# Side-chain replacements in a minibinder against an actinomycete tyrosine phosphatase

The target was a protein-tyrosine-phosphatase from Actinomycetota, and the site examined was a surface built mostly from loops.

Target sequence: MNTLPTVCFLCTGNAARSVMARAMFAQRSDGYRAIGAGTLVLEGLPMSHRTRTAMAAHGLTDPDHRSRQFGIDHVDVDLVVAMEPAHIAWIRRNYPTVSWRTATFPRLVRDLPTPDAGDLGTRLASMGLAKIEVGDWEEVVDPASGDQIDFDNCAATLDRLVDKLVERLGPGPV

Starting design, a helical minibinder of 63 residues: NELEDAIERFRRKVLMLADYLKEIAEHAASSGSLEAEAAAGAEKSARDLVKELEEIQRMARRQ

Modelled complex:
């Protein structure tokens, strides 16, 4: 049986943004496998209380989450969804062969061609992601170092972006 | 250089740990627990370490 294409949600610490986005996406998409990773990670941290609380307000839990560094085990994912321009720069510098399938969440929901343009790989390749100029508008603000309201606002932003991404991606292969 | 880069990565990781400890302390404080006091103390120690790493960076860059 075919394995599902994999979407990797990438933030800095794999402690808030990518954790929440992964959980939301996994709930709403049957056609894709969802994982999370970070660019600078305290490996193995469990989910913080603020992240848990923000997710719970959206009906989500992930008690087994442990923060993971993006590394060699992640280079074969089908799409990397980054949260800000610095993550794009990090991928281009450290994993350049992944850069053509790495884009910020805001850019994907704006620009990812719909499924009528072809399979996911073809659609991503058409975007020129390895070299495209990345703008300041392409940020999901990091709630870390903030209060619970910052985590709740981040969750609300990701909730909207995940819905749009699921719509843009389509149902995936069957 | 490689040493400066390593110190900067460590400084950023210690800051991330301090923020995590702050969350622990604030969550546990509603119960008035010893865990809350211990986490707050650990947070302070982590932030003090950040200051020491920043001083090392300043001394190295002045040369």

On the target, the site included a loop carrying the nonpolar L40, L42, L45 and P46, which led through S48 into a helix bearing H49, R50 and R52. Another loop, from A144 to D147, lay nearby. The binder initially met this surface with its first helix.

Each step was made on the running best and compared with it. All structures and effects on binding described here were computed predictions, with no laboratory measurement behind them.

## Step 1: M to L at position 16

The mutant with M to L at position 16 looked like a setback for predicted binding. In the binder's first helix, M16 had rested against target L40, whereas the leucine variant could not be placed reliably on the target. Both residues are hydrophobic, so the longer, more flexible methionine may simply have fitted better. The starting design was kept.

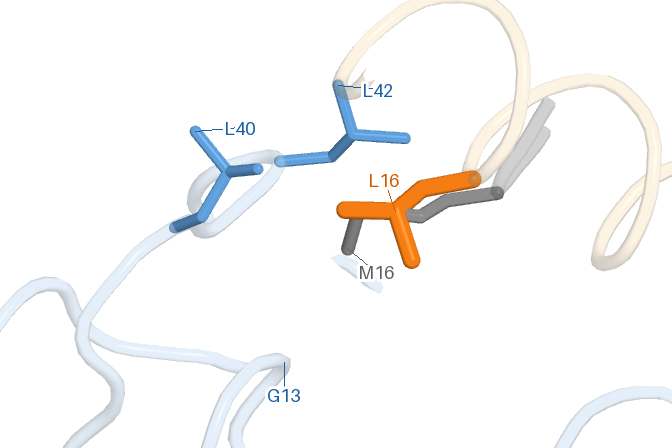
M to L at position 16 near target G13, L40 and L42, with the old side chain gray, the new one orange and target residues blue. Throughout, dashed lines are the polar contacts of just the one model drawn; the description keeps to bonds found in a majority of the models.

## Step 2: K to H at position 22

Carrying K to H at position 22, the binder formed a predicted interaction far weaker than that of the running best. K22, also in the first helix, had made no stable target contact, yet histidine left the binding arrangement uncertain. The contacts did not explain this loss, and lysine was retained.

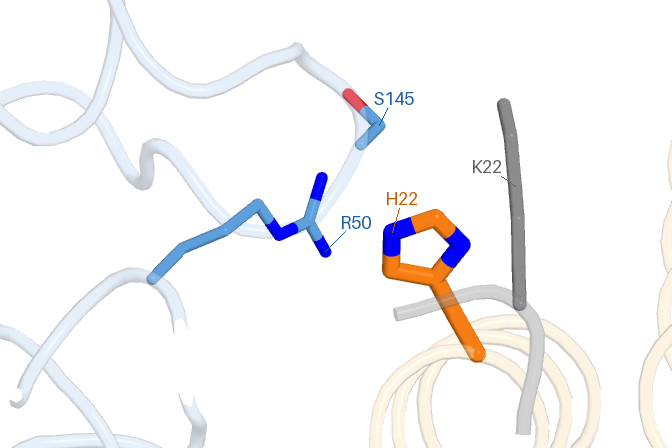
K to H at position 22, with target R50 and S145.

## Step 3: E to Y at position 26

For the variant with E to Y at position 26, modelled binding persisted about unchanged. The first-helix glutamate had formed a salt bridge with target R50. Neutral tyrosine found no lasting partner, and binder D19 also lost its packing against target S145. These contacts appeared dispensable in this design, but the replacement was not adopted.

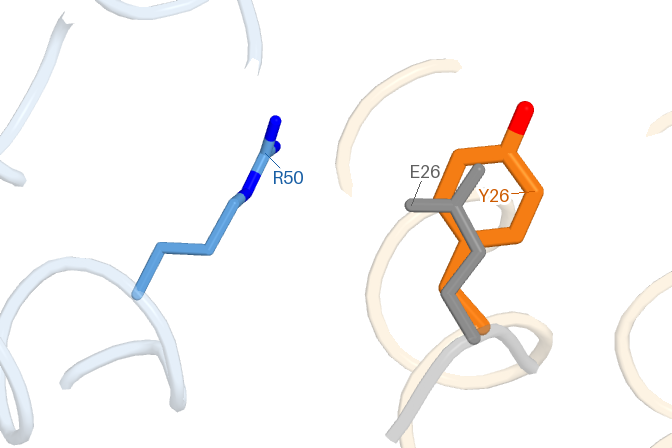
E to Y at position 26, with target R50.

## Step 4: L to W at position 17

The variant with L to W at position 17 was expected to lose affinity. From the first helix, L17 had only grazed target L42. A larger side chain might have extended that contact, but no dependable complex emerged, perhaps because the indole ring was too bulky. Leucine stayed.

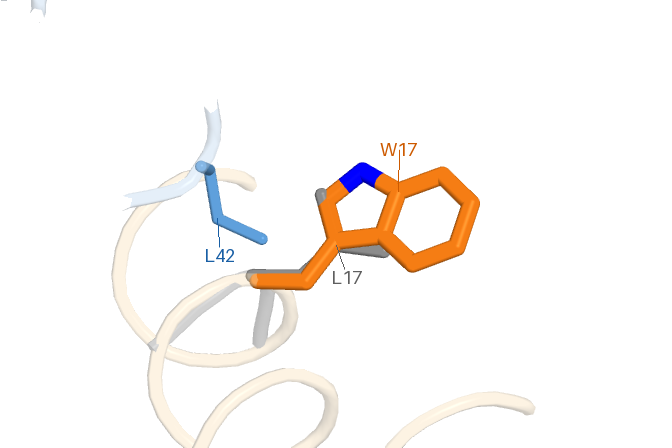
L to W at position 17 near target L42, with the variant laid onto the earlier design's pose.

## Step 5: K to Q at position 22

In the prediction, K to Q at position 22 looked like a change for the worse. As with histidine, the binder's placement became uncertain, although lysine had held no steady contact. Both results suggested some value in the charge or length of lysine, which was again kept.

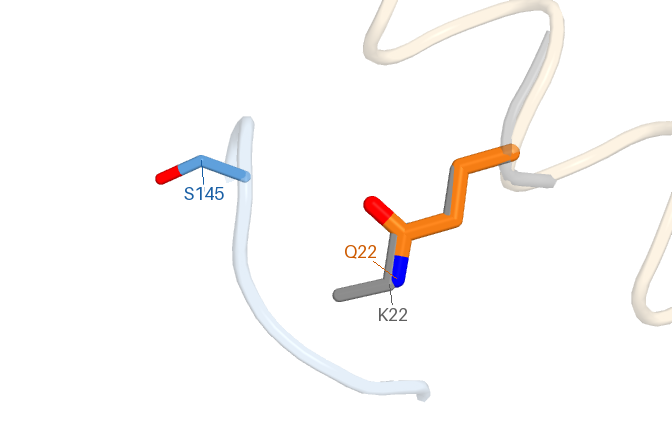
K to Q at position 22 near target S145, with the variant superimposed on the earlier design's pose.

## Step 6: K to T at position 13 and Y to R at position 20

With K to T at position 13 and Y to R at position 20, the binder made a weaker computed interaction than the running best. Along the first helix, K13 had packed against target L40 and L42, and Y20 against L45 and S48. The variant had no well-defined placement and was dropped. Shortening one side chain or exchanging the other's ring for a charge could have spoiled that packing, but the effects were not separable.

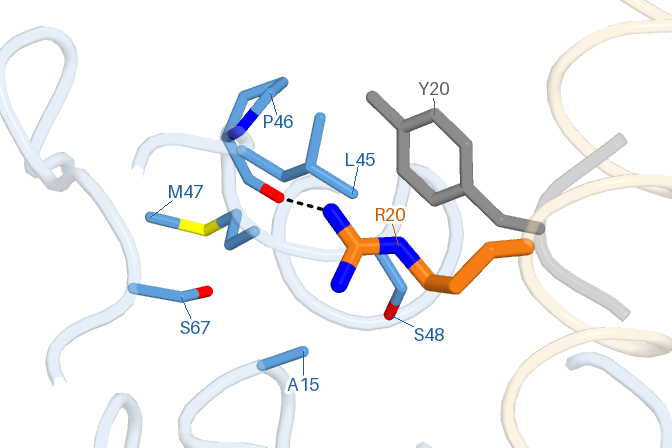
Y to R at position 20, with target residues including L45, P46, M47 and S48.

## Step 7: F to L at position 10 and A to P at position 28

For F to L at position 10 with A to P at position 28, predicted binding stayed roughly level. Neither first-helix position touched the target consistently, before or after. Elsewhere, binder L17 gained packing against target L42 and binder Y20 against target P46, while binder D19 lost its contact with target S145. Proline usually disrupts helices but may have been tolerated this late in the helix. The pair was not carried forward.

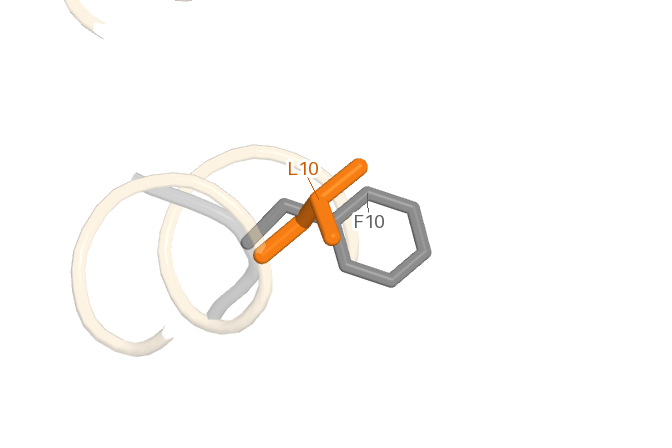
F to L at position 10, with no target residue close enough to be drawn.

## Step 8: K to M at position 13 and L to Y at position 17

The variant combining K to M at position 13 with L to Y at position 17 was predicted to lose affinity. Both original residues had faced target L42, and K13 had also met L40. Methionine and tyrosine can both pack against leucines, yet no reliable arrangement was found. Neither replacement could be blamed alone, and both were set aside.

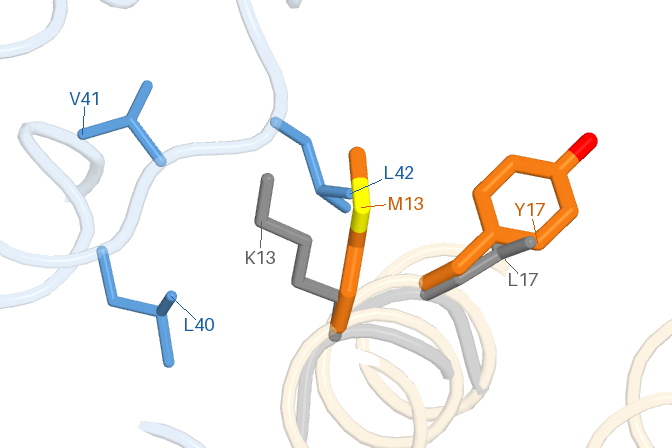
K to M at position 13 and L to Y at position 17, laid onto the earlier design's pose beside target L40, V41 and L42.

## Step 9: K to R at position 13

The mutant with K to R at position 13 looked like a large setback in modelled binding. Arginine preserved the charge, but the packing against target L40 and L42 gave way to an uncertain complex. Its broad guanidinium group may have suited those leucines less well than the slender lysine, which was retained.

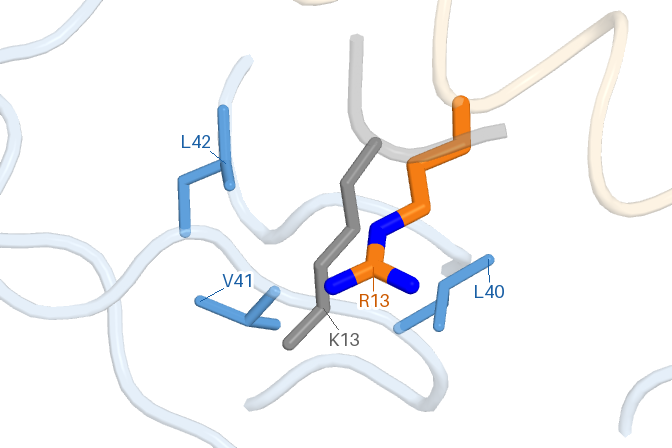
K to R at position 13, with target L40, V41 and L42.

## Step 10: K to W at position 13

Carrying K to W at position 13, the binder was predicted to interact more weakly than the running best. Tryptophan offered target L40 and L42 more nonpolar surface than lysine had, but the variant could not be positioned with confidence. Shape therefore seemed to matter here, beyond charge or hydrophobicity. The starting design remained the running best.

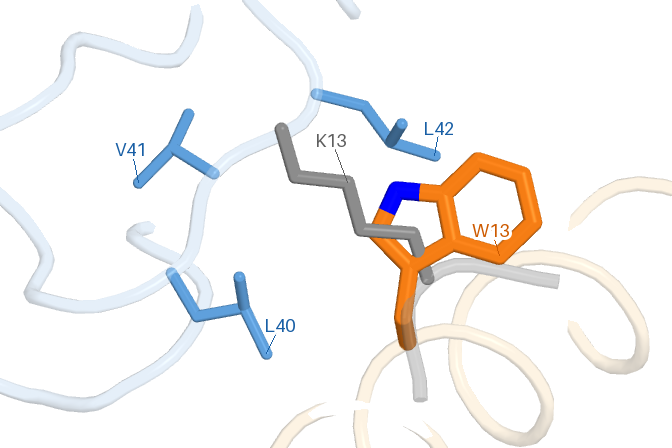
K to W at position 13, with target L40, V41 and L42.

## Step 11: E to D at position 23

For the variant with E to D at position 23, predicted binding improved greatly. The first-helix glutamate had hydrogen-bonded to target S48 and the R50 backbone while lying against R50. Aspartate nestled against S48, H49 and R50, hydrogen-bonded to the backbones of H49 and R50, and formed a salt bridge with R50. Binder L17 also settled against target L42, and binder Y20 gained a hydrogen bond to the backbone of target P46.

Backbone NH groups at the start of a helix are natural partners for a carboxylate, and the shorter side chain probably presented its charge to them more precisely. This variant became the running best.

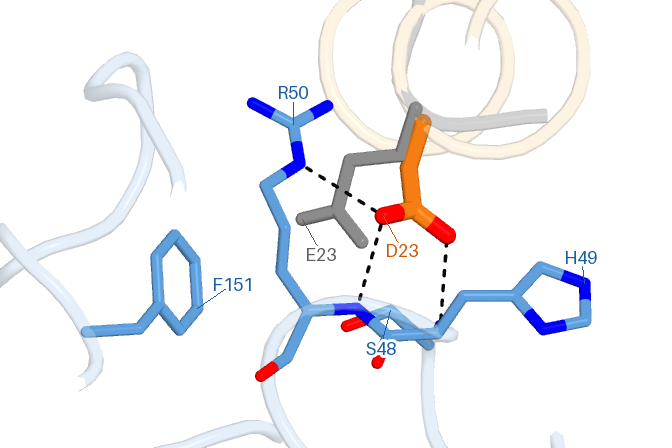
E to D at position 23, with target S48, H49, R50 and F151.

## Step 12: D to A at position 23

The variant with D to A at position 23 was expected to lose much of its affinity. Alanine still touched target R50, but the backbone hydrogen bonds, the salt bridge and the packing against S48 and H49 disappeared. This supported a central role for the carboxylate, and D23 was kept.

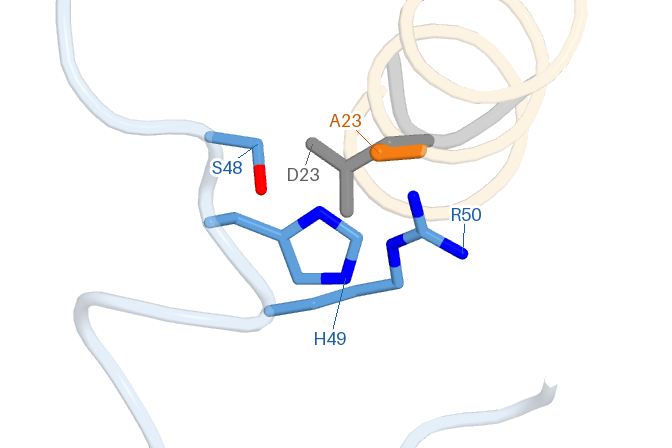
D to A at position 23, with target S48, H49 and R50.

## Step 13: D to Q at position 23 and A to L at position 38

Together, D to Q at position 23 and A to L at position 38 looked like a loss for predicted binding. Glutamine hydrogen-bonded to target S48 and leaned on R50, but lacked aspartate's backbone bonds and salt bridge. Position 38, in the binder's second helix, made no persistent contact either way. The longer, neutral glutamine was the likelier cause, though it was not tested alone. Neither replacement was kept.

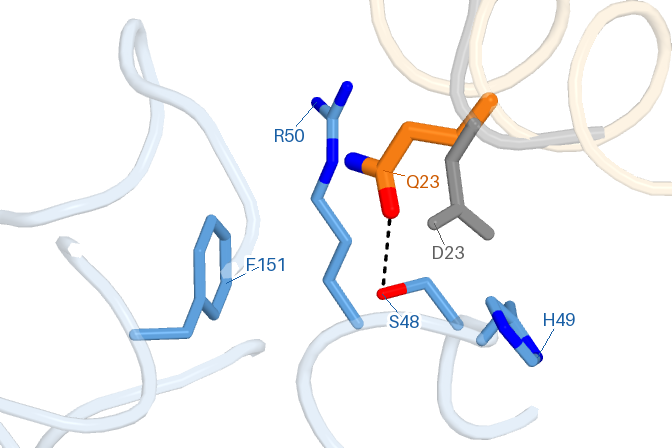
D to Q at position 23, with target S48, H49, R50 and F151.

## Step 14: L to I at position 21 and A to M at position 36

Carrying L to I at position 21 and A to M at position 36, the binder formed a far stronger predicted interaction than the running best. These positions, in the first and second helices respectively, had no steady target contact before or after. Elsewhere, binder D19 gained a salt bridge with target R50 and a hydrogen bond to the target S145 backbone, and binder E35 formed a salt bridge with target R52.

Altered packing within the binder may have repositioned these acidic residues, although neither replacement could be credited individually. Both joined D23 in the new running best.

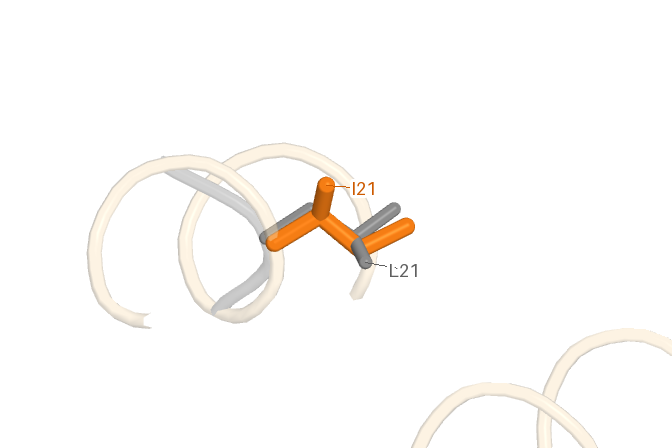
L to I at position 21, with no target residue near enough to be shown.

## Step 15: H to F at position 27

For the variant with H to F at position 27, computed binding remained about the same. Either ring at this first-helix position lay against target H49, suggesting that histidine's polarity was not essential. Binder K44 lost a hydrogen bond to the backbone of target E43, and binder S45 lost contact with target L42. Possibly in compensation, binder K22 no longer sat close to the like charge of target R50. The running best was unchanged.

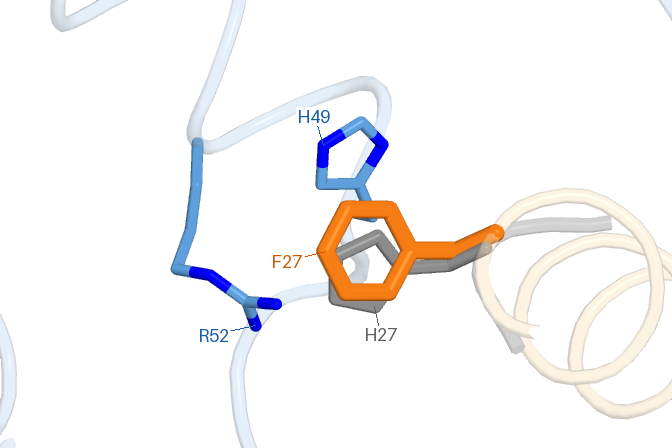
H to F at position 27, with target H49 and R52.

## Step 16: D to R at position 23

The variant with D to R at position 23 was predicted to lose affinity sharply. Arginine kept none of aspartate's contacts, and the binder shifted on the target. Binder D19 lost its bonds to target R50 and S145, and binder Y20 came away from target S48. A long, positive side chain was probably incompatible with the backbone NH groups and neighbouring arginine there. D23 was retained.

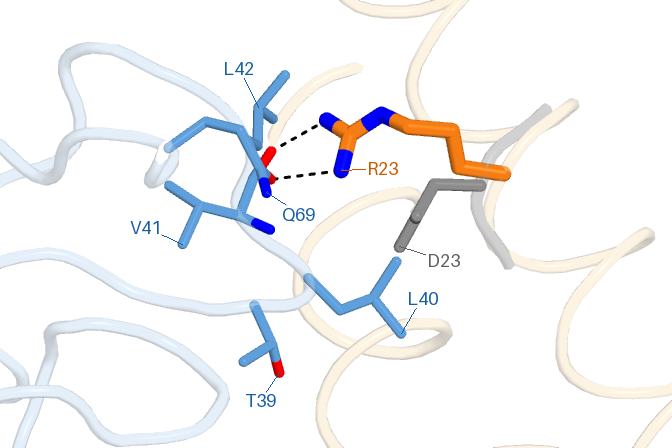
D to R at position 23, with the old binder laid onto the new pose and target T39, L40, V41, L42 and Q69 drawn.

## The resulting design

The best design overall came from step 14 and was predicted to bind far better than the start. It carried L to I at position 21, E to D at position 23 and A to M at position 36, and its interface was modelled with confidence.

Final sequence: NELEDAIERFRRKVLMLADYIKDIAEHAASSGSLEMEAAAGAEKSARDLVKELEEIQRMARRQ

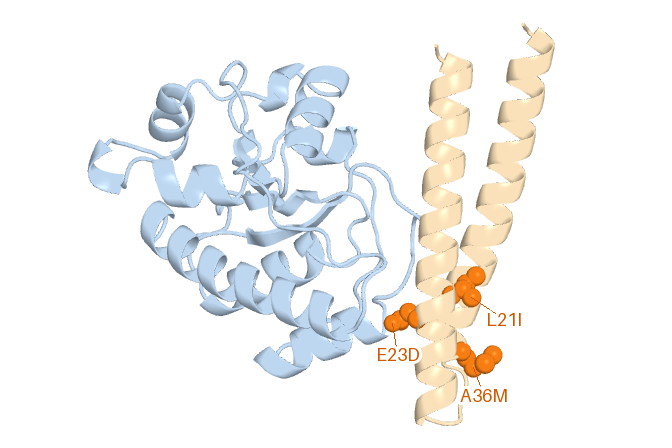
The whole final complex, with the target pale blue, the binder pale orange and side chains that differ from the start as orange spheres.

## What the predictions favored

The clearest preference was for aspartate at binder position 23, engaging the backbone of target H49 and R50 and the charge of R50. Glutamate, alanine and arginine all fared much worse. Around it, acidic binder residues D19, E35 and E37 paired with target R50, R52 and R66 respectively, though none was tested by replacement.

Along the target's nonpolar loop, the predictions favored keeping the binder's slender K13 and M16 against L40 and L42, and its L17 against L42. Tryptophan at 13 or 17, arginine at 13 and leucine at 16 were choices to avoid. Binder Y20 supplied both packing and a hydrogen bond, while either histidine or phenylalanine served at position 27.

Positions without an initial contact also counted. Lysine was preferred to histidine or glutamine at binder position 22, and in the final complex it formed a salt bridge with target D147. The binder's I21 and M36 were favored as a pair, apparently by supporting the interface indirectly.